Designing a nanobody against the repressor HrcA

An arginine projects from a helix of HrcA, the heat-inducible transcription repressor of Lactobacillaceae, offering a binder both a positive charge and a long nonpolar stem. Nearby lie a short loop, two acidic side chains and a hydrophobic patch. Every structure and binding outcome here is a computed prediction, and none comes from an experiment.

The target sequence is: MLTDRQSLILATIVKDYAKNGKAVGSKTLLQDLDLGVSSATIRNEMAVLEDRGLLQKSIHLLEECLRKADIAITLIG

The starting nanobody is: EVQLVESGGGLVQPGGSLRLSCAASGFTFSDYFMAWFRQAPGKEREGVSGIDIEIGRTYYADSVKGRFTISSDNAKNTVYLQMNSLRPEDTAVYYCAREDDYVWGQLEESEDIYWGKGTLVTVSS

Here is the predicted structure of the unmutated complex.
């Protein structure tokens, strides 16, 4: 079960990846979310998400959706 | 000022071993993610291995898994890279780095990275 901070970090990483095509880093997360914790704390929260496979699963699902849209465009073209 | 000083590079035969050291100063060592990168002639620099000093979590590029081991001695503010079963394709300048903007699951260069000067490793018959 994810804490509120872990859930916020996961959502932010996925959202930024969908918008910008690259994963946000730990220093950027700390600055953007203004959570009042250390950079090492953010890295530890990211490690929890990695260990549960949630980062990989979420990014993979997004990439699959993008590939299906690209295939559809190619078939129409 | 952040300083990273690599040592331990040299010439070694295929199948041999080397141990690289990176002595760090100018920052609170335990707060950071430390990494090794390498650049072969004519190629882009690539991530090799990393360690989160505080939590002890280690990371390896697929090409070095099982052959290289990253470790730290926090009392000496030093990161090590033990390189075993060396191959000619491991020939490169190896750089120690402090990565401030860690991205999960990847050993990528950020714009907020601090570099050492590098140490040359040559694997040749």
């Amino acid at each position: 079960m994810l804490t509120d901070r872990q859930s916020l970090i996961l959502a932010t990483i996925v959202k930024d990846y969908a918008k910008n095509g690259k994963a946000v880093g730990s220093k950027t997360l700390l600055q953007d979310l203004d959570l009042g914790v250390s950079s090492a704390t953010i890295r530890n929260e990211m490690a929890v998400l990695e260990d549960r496979g949630l980062l990989q699963k979420s990014i993979h699902l997004l990439e699959e959706c993008l590939r299906k849209a690209d295939i559809a465009i190619t078939l129409i073209g | 000022e952040v300083q990273l000083v690599e040592s331990g590079g040299g010439l070694v035969q295929p199948g041999g071993s080397l141990r690289l050291s990176c002595a760090a100063s100018g920052f609170t060592f335990s707060d950071y993610f430390m990494a090794w990168f390498r650049q072969a002639p004519g190629k882009e620099r690539e991530g090799v291995s990393g360690i989160d000093i505080e939590i002890g979590r280690t990371y390896y590029a697929d090409s070095v898994k099982g052959r290289f081991t990253i470790s730290s001695d926090n009392a000496k503010n030093t990161v090590y890279l033990q390189m075993n079963s060396l191959r000619p394709e491991d020939t490169a300048v190896y750089y120690c780095a402090r990565e401030d903007d860690y991205v999960w699951g990847q050993l990528e260069e950020s714009e907020d990275i601090y570099w050492g000067k590098g140490t040359l490793v040559t694997v040749s018959s």

Residues are numbered sequentially along each chain, not by an antibody scheme. The arginine is the target's Arg43, which the nanobody meets with CDR1, CDR2 and CDR3. All substitutions are in the nanobody. Each mutant is compared with the parent, meaning the best design so far, and replaces it only if it fares better.

We begin in CDR3, with histidine in place of Trp104 and glutamine in place of Asp112. The pair is predicted to be neutral with respect to affinity, and the parent stays. The tryptophan lies against the target's Ile13, Ala23, Met46, Glu50 and Leu55, whereas the smaller histidine reaches only Glu50 and Leu55. Gln112 trades a salt bridge to the target's Lys27 for a hydrogen bond. These thinner contacts do not explain the tie.

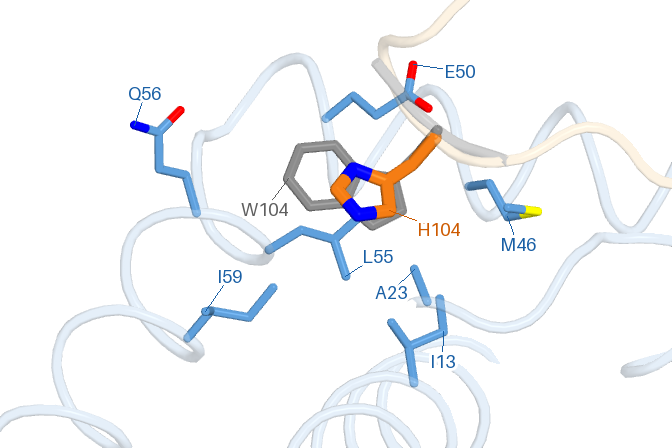
Histidine in place of Trp104 near the target's Ile13, Met46, Glu50 and Leu55, with the old side chain gray, the new one orange and target residues blue. Dashes in these pictures mark polar contacts in a single prediction; the text goes by what most predictions agree on, which may be fewer bonds.

In CDR1, consider isoleucine in place of Tyr32 with asparagine in place of Phe33. Of the parent and this mutant, the better predicted binder is the parent. Phe33 rests against the target's Arg43, which Tyr32 only grazes, and the mutant cannot be placed reliably on the target. Losing aromatic cover for the arginine may matter, though the two substitutions cannot be separated.

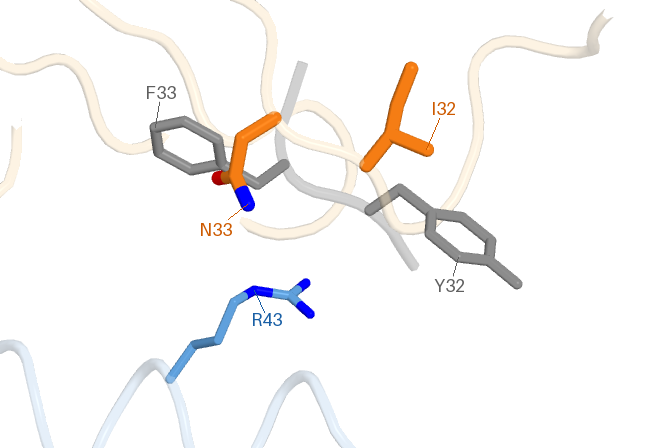
Isoleucine in place of Tyr32 and asparagine in place of Phe33, beside the target's Arg43.

Against the parent, asparagine in place of Asp101 likely wins on binding, and it is carried forward. Both of these CDR3 side chains lie along the target's Gly25 and Lys27, hydrogen bonding to the backbone from Ser26 to Thr28 and to Thr28 itself. With these contacts unchanged, the gain may come from charge: an amide is cheaper than a carboxylate to withdraw from water.

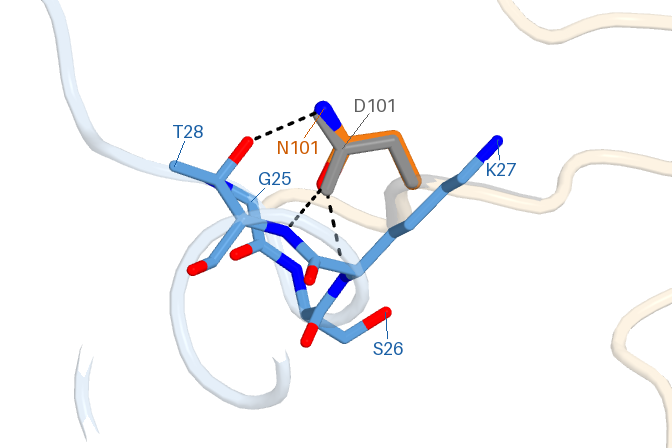
Asparagine in place of Asp101, with the target's Gly25, Ser26, Lys27 and Thr28.

Next door, glycine in place of Tyr102 reduces predicted affinity. The tyrosine leans on the target's Arg43 and Met46 and hydrogen bonds to Glu50, while its backbone bonds to Ser26. Glycine retains only the backbone-to-backbone bond with Ser26. It probably leaves a gap and loosens the loop.

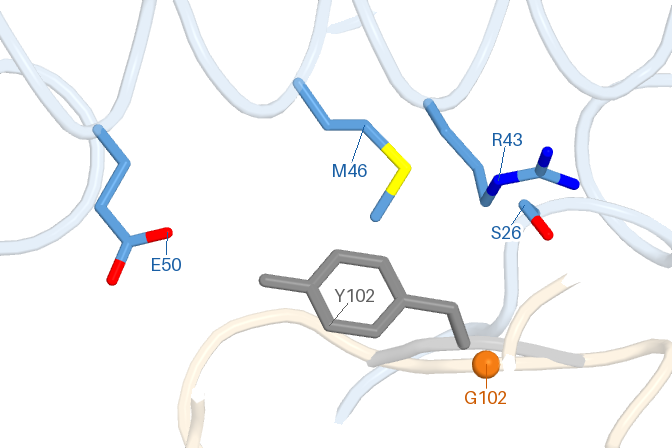
Glycine in place of Tyr102, with the target's Ser26, Arg43, Met46 and Glu50.

Now take leucine in place of Tyr102 with proline in place of Gly105, both in CDR3. Between parent and mutant, the better computed binder is the mutant, which becomes the parent. Leucine keeps the target's Ser26 and Arg43 but gives up Met46 and Glu50. Proline makes no lasting contact, where glycine only brushed the target's Glu50. The nanobody's Glu54 and Ile55 now reach the target's Ala40, and Ile55 also meets Arg43, while the nanobody's Asp112 loses its salt bridge. Proline may stiffen the loop, but neither substitution can take the credit alone.

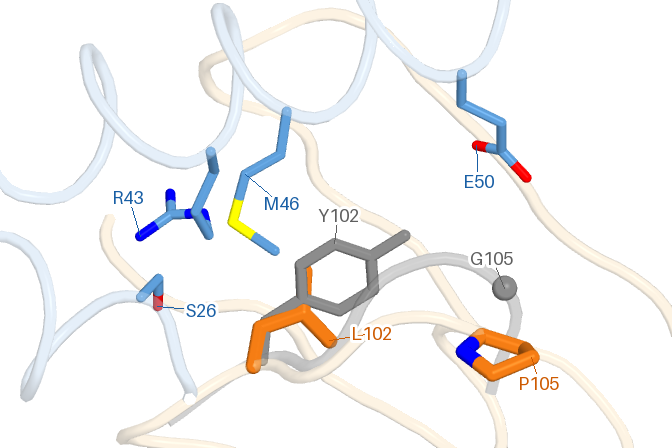
Leucine in place of Tyr102 and proline in place of Gly105, with the target's Ser26, Arg43, Met46 and Glu50.

Against this parent, phenylalanine in place of Leu102 likely loses on binding by a wide margin. The ring keeps the bonds to the target's Ser26 and the contact with Arg43, and even adds Met46, but the nanobody's Ile55 slips off Arg43. The contacts hardly account for so large a loss, and they show that touching more of the target need not help.

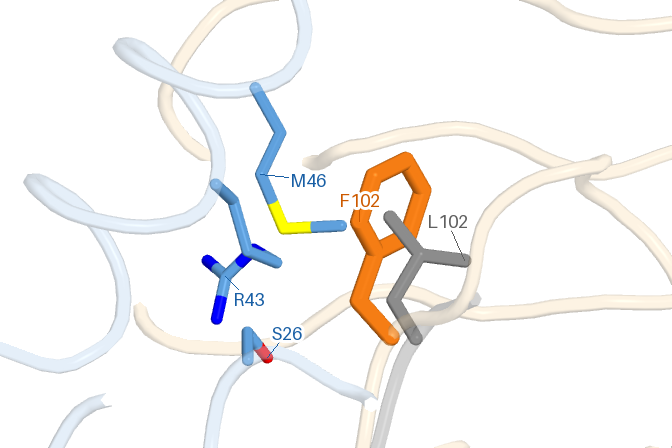
Phenylalanine in place of Leu102, with the target's Ser26, Arg43 and Met46.

Glutamine in place of Asn101 enhances predicted affinity and joins the parent. The longer amide still lies along the target's Gly25 and Lys27 and bonds to the backbone of Ser26 and Lys27, although it lets go of Thr28. Around it, the nanobody's Asp100 forms a salt bridge with the target's Lys27, Leu102 reaches Met46 and Val103 reaches Gly25, while some contacts with the target's Ala40 and Glu50 lapse. The extra methylene seems to let CDR3 settle differently.

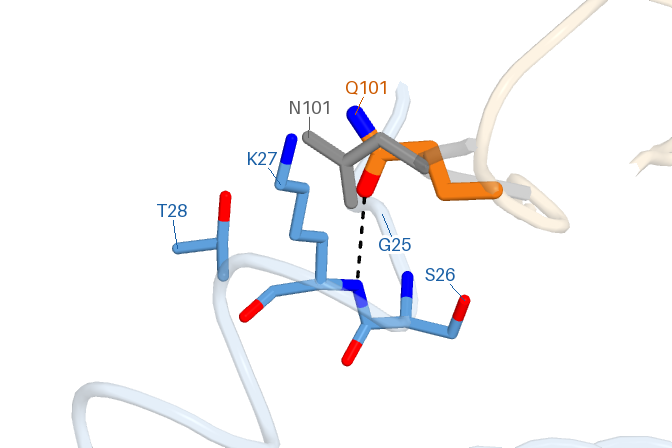
Glutamine in place of Asn101, with the target's Gly25, Ser26, Lys27 and Thr28.

With serine in place of Gln101, the better predicted binder is the parent, by far. Glutamine grips the target's loop and the start of the following helix, whereas the serine mutant has no dependable modelled position. Serine is neutral and polar too, but is probably too short to make the same backbone bonds.

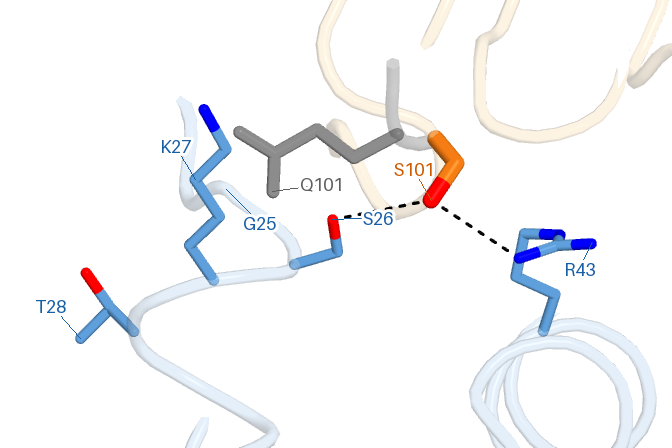
Serine in place of Gln101, with the target's Gly25 to Thr28 and Arg43.

Against the parent, aspartate in place of Gln101 likely loses heavily on binding. Again no trustworthy complex emerges to replace the glutamine's contacts. Aspartate did bond to the target's backbone here in the starting design, so its tolerability appears to depend on the surrounding loop, which has since changed.

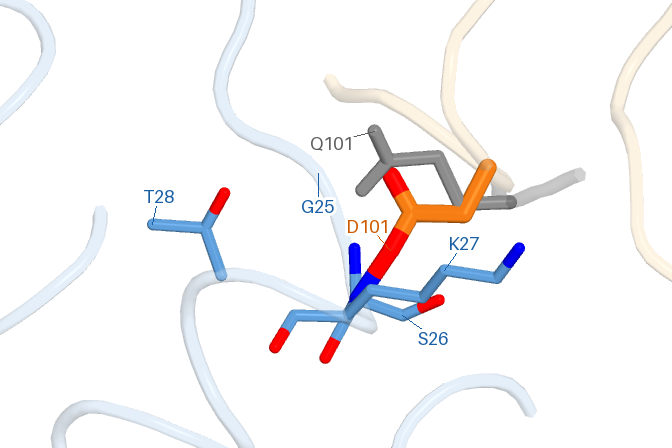
Aspartate in place of Gln101, with the target's Gly25, Ser26, Lys27 and Thr28.

Combining aspartate in place of Gln101 with tyrosine in place of Leu102 reduces predicted affinity, though less than the aspartate alone. Asp101 turns to form a salt bridge with the target's Arg43, and the nanobody's Asp100 takes over the backbone bonds to the target's Ser26 and Lys27. Tyrosine keeps leucine's contacts and adds the target's Ala47 and a hydrogen bond to Glu50, while CDR2 loses some packing. That extra anchorage may be why tyrosine softens the loss.

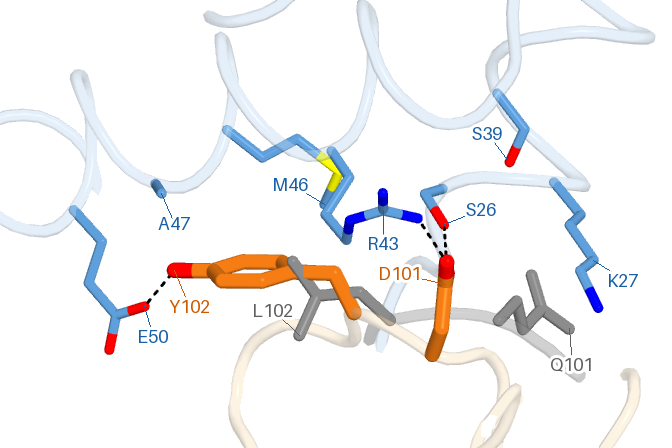
Aspartate in place of Gln101 and tyrosine in place of Leu102, with the target's Ser26, Lys27, Arg43, Met46, Ala47 and Glu50.

Further along CDR3 comes asparagine in place of Gln106. Of the two designs, the better predicted binder is the mutant, so it is the new parent. Glutamine presses against the target's Glu50, which the shorter asparagine scarcely reaches. Less crowding there might help, but the contacts offer no clear explanation.

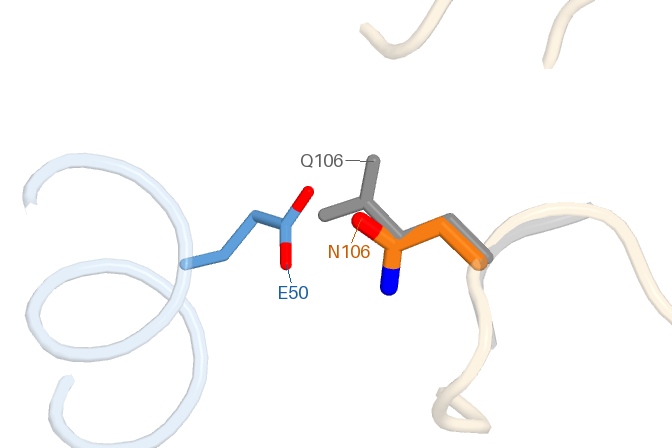
Asparagine in place of Gln106, beside the target's Glu50.

Against the parent, arginine in place of Tyr59 in CDR2 likely loses badly on binding. The tyrosine only skims the target's Ala47, and the arginine finds no stable partner. The nanobody's Arg57 gains a hydrogen bond to the target's Asn44, and Asn106 closes on Glu50. The interface leaves the loss unexplained, though the ring may support the nanobody's own loops.

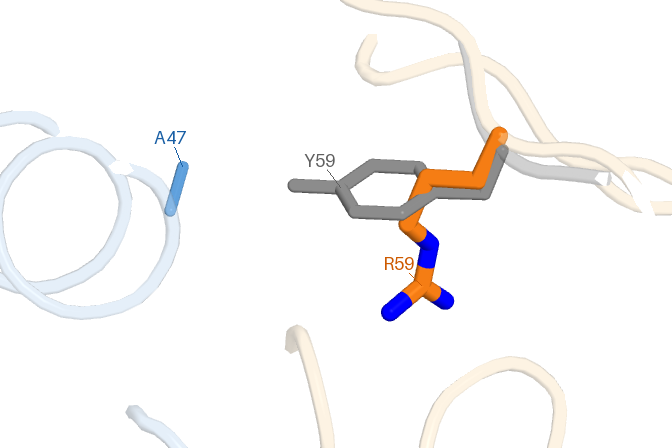
Arginine in place of Tyr59, near the target's Ala47.

In CDR3, isoleucine in place of Pro105 greatly reduces predicted affinity. By now the proline sits against the target's Tyr17 and Ala23, and isoleucine keeps only Ala23. The nanobody's Val103 also leaves the target's Val24 and Gly25, and Trp104 loses its backbone bond to Val24. New contacts with the target's Thr28 and Glu50 do not compensate. Proline's constrained backbone probably holds its neighbors against the target's loop.

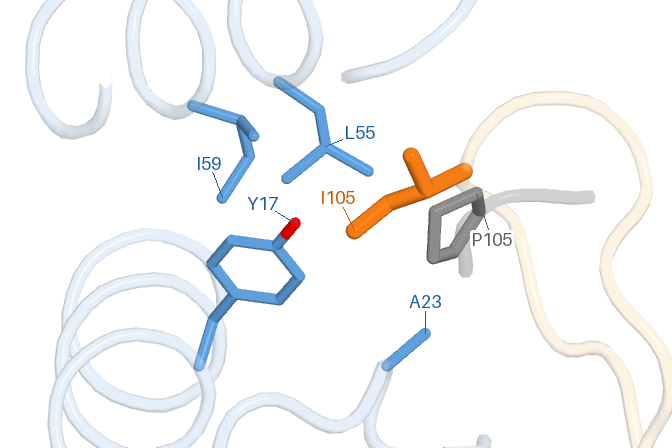
Isoleucine in place of Pro105, with the target's Tyr17, Ala23, Leu55 and Ile59.

With serine in place of Glu54 and histidine in place of Tyr59, both in CDR2, the parent is by far the better computed binder. The salt bridge from Glu54 to the target's Arg43 becomes a hydrogen bond, and histidine loses tyrosine's faint contact with the target's Ala47. The nanobody's Ile55 also leaves Arg43. A weaker hold on the arginine is a plausible cause, but the missing tyrosine could matter as much.

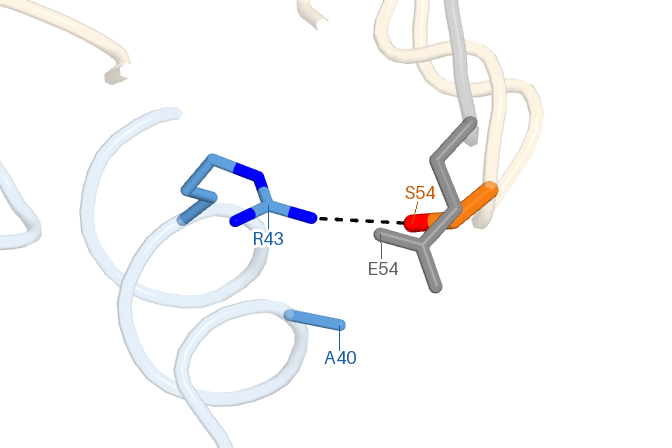
Serine in place of Glu54, with the target's Ala40 and Arg43.

Against the parent, histidine in place of Ile55 in CDR2 with glutamate in place of Asp100 in CDR3 likely loses by a large margin. Isoleucine covers the target's Ala40 and Arg43, while the more polar histidine keeps only Ala40. Glutamate makes a salt bridge with the target's Lys27, which the aspartate hardly reaches in this parent. Uncovering the arginine's stem may outweigh that bridge, although either substitution could be responsible.

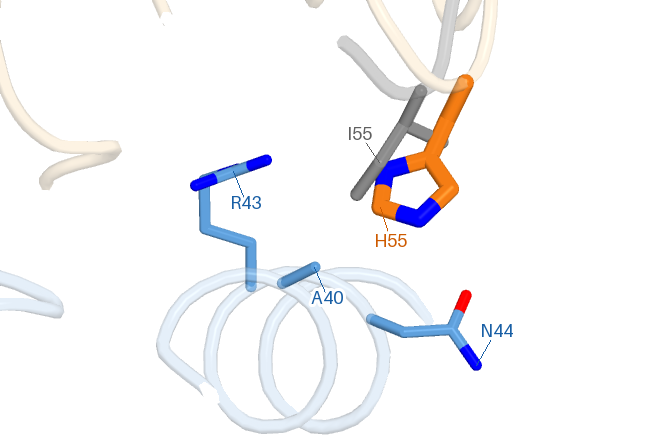
Histidine in place of Ile55, with the target's Ala40, Arg43 and Asn44.

Valine in place of Glu54 in CDR2, with phenylalanine in place of Val103 in CDR3, sharply reduces predicted affinity. Val54 cannot form the salt bridge and only grazes the target's Ala40 and Arg43. Phe103 meets the target's Ala23, Val24 and Gly25, just as valine does. The lost charge pair is the more obvious suspect, but the bulkier ring is not tested alone.

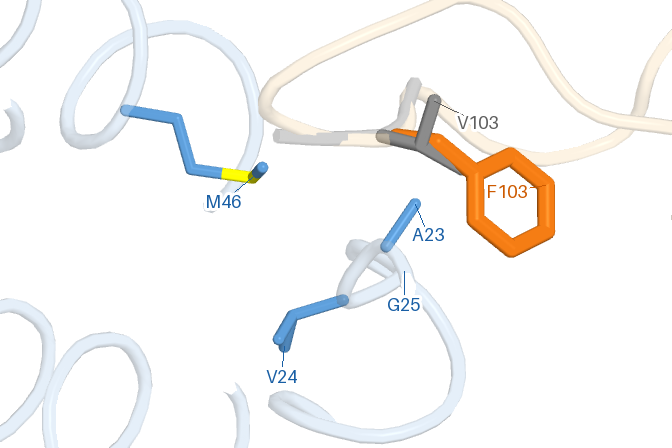
Phenylalanine in place of Val103, with the target's Ala23, Val24, Gly25 and Met46.

The best design overall carries glutamine in place of Asp101, leucine in place of Tyr102, proline in place of Gly105 and asparagine in place of Gln106. It is predicted to bind far better than the starting nanobody, with a confidently modelled interface.

Its sequence is: EVQLVESGGGLVQPGGSLRLSCAASGFTFSDYFMAWFRQAPGKEREGVSGIDIEIGRTYYADSVKGRFTISSDNAKNTVYLQMNSLRPEDTAVYYCAREDQLVWPNLEESEDIYWGKGTLVTVSS

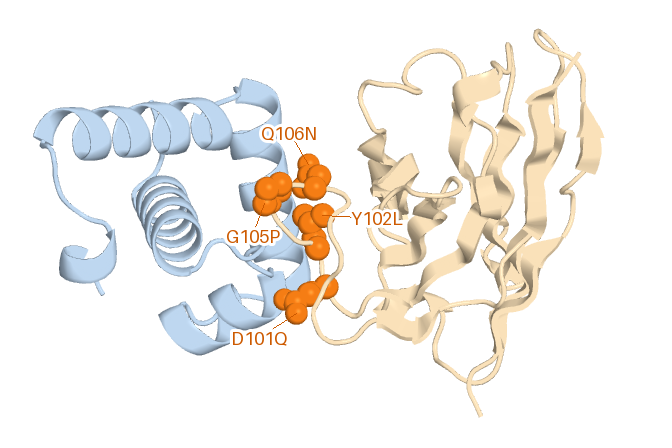
The whole final complex, with the target pale blue, the nanobody pale orange and side chains that differ from the start as orange spheres.

The predictions favor a binder that surrounds the target's Arg43, with acids at its own positions 52 and 54 and aliphatic side chains at 55 and 102. The nanobody's Arg57 adds a salt bridge to the target's Asp51. Along the target's loop, the preference is for a neutral amide at 101, best of all glutamine, followed by Leu102 bonding through its backbone, Val103 lying alongside and a rigid Pro105. Trp104 covers the target's hydrophobic patch of Ile13, Tyr17, Leu55 and Ile59, although an early mutant with histidine there ties. Asparagine is favored over glutamine at 106.

The predictions disfavor serine or aspartate at 101, glycine or phenylalanine at 102, isoleucine at 105 and arginine at 59. On the less certain evidence of double mutants, they also favor keeping the nanobody's CDR1 aromatics, Glu54 and Ile55, all of which border the target's Arg43.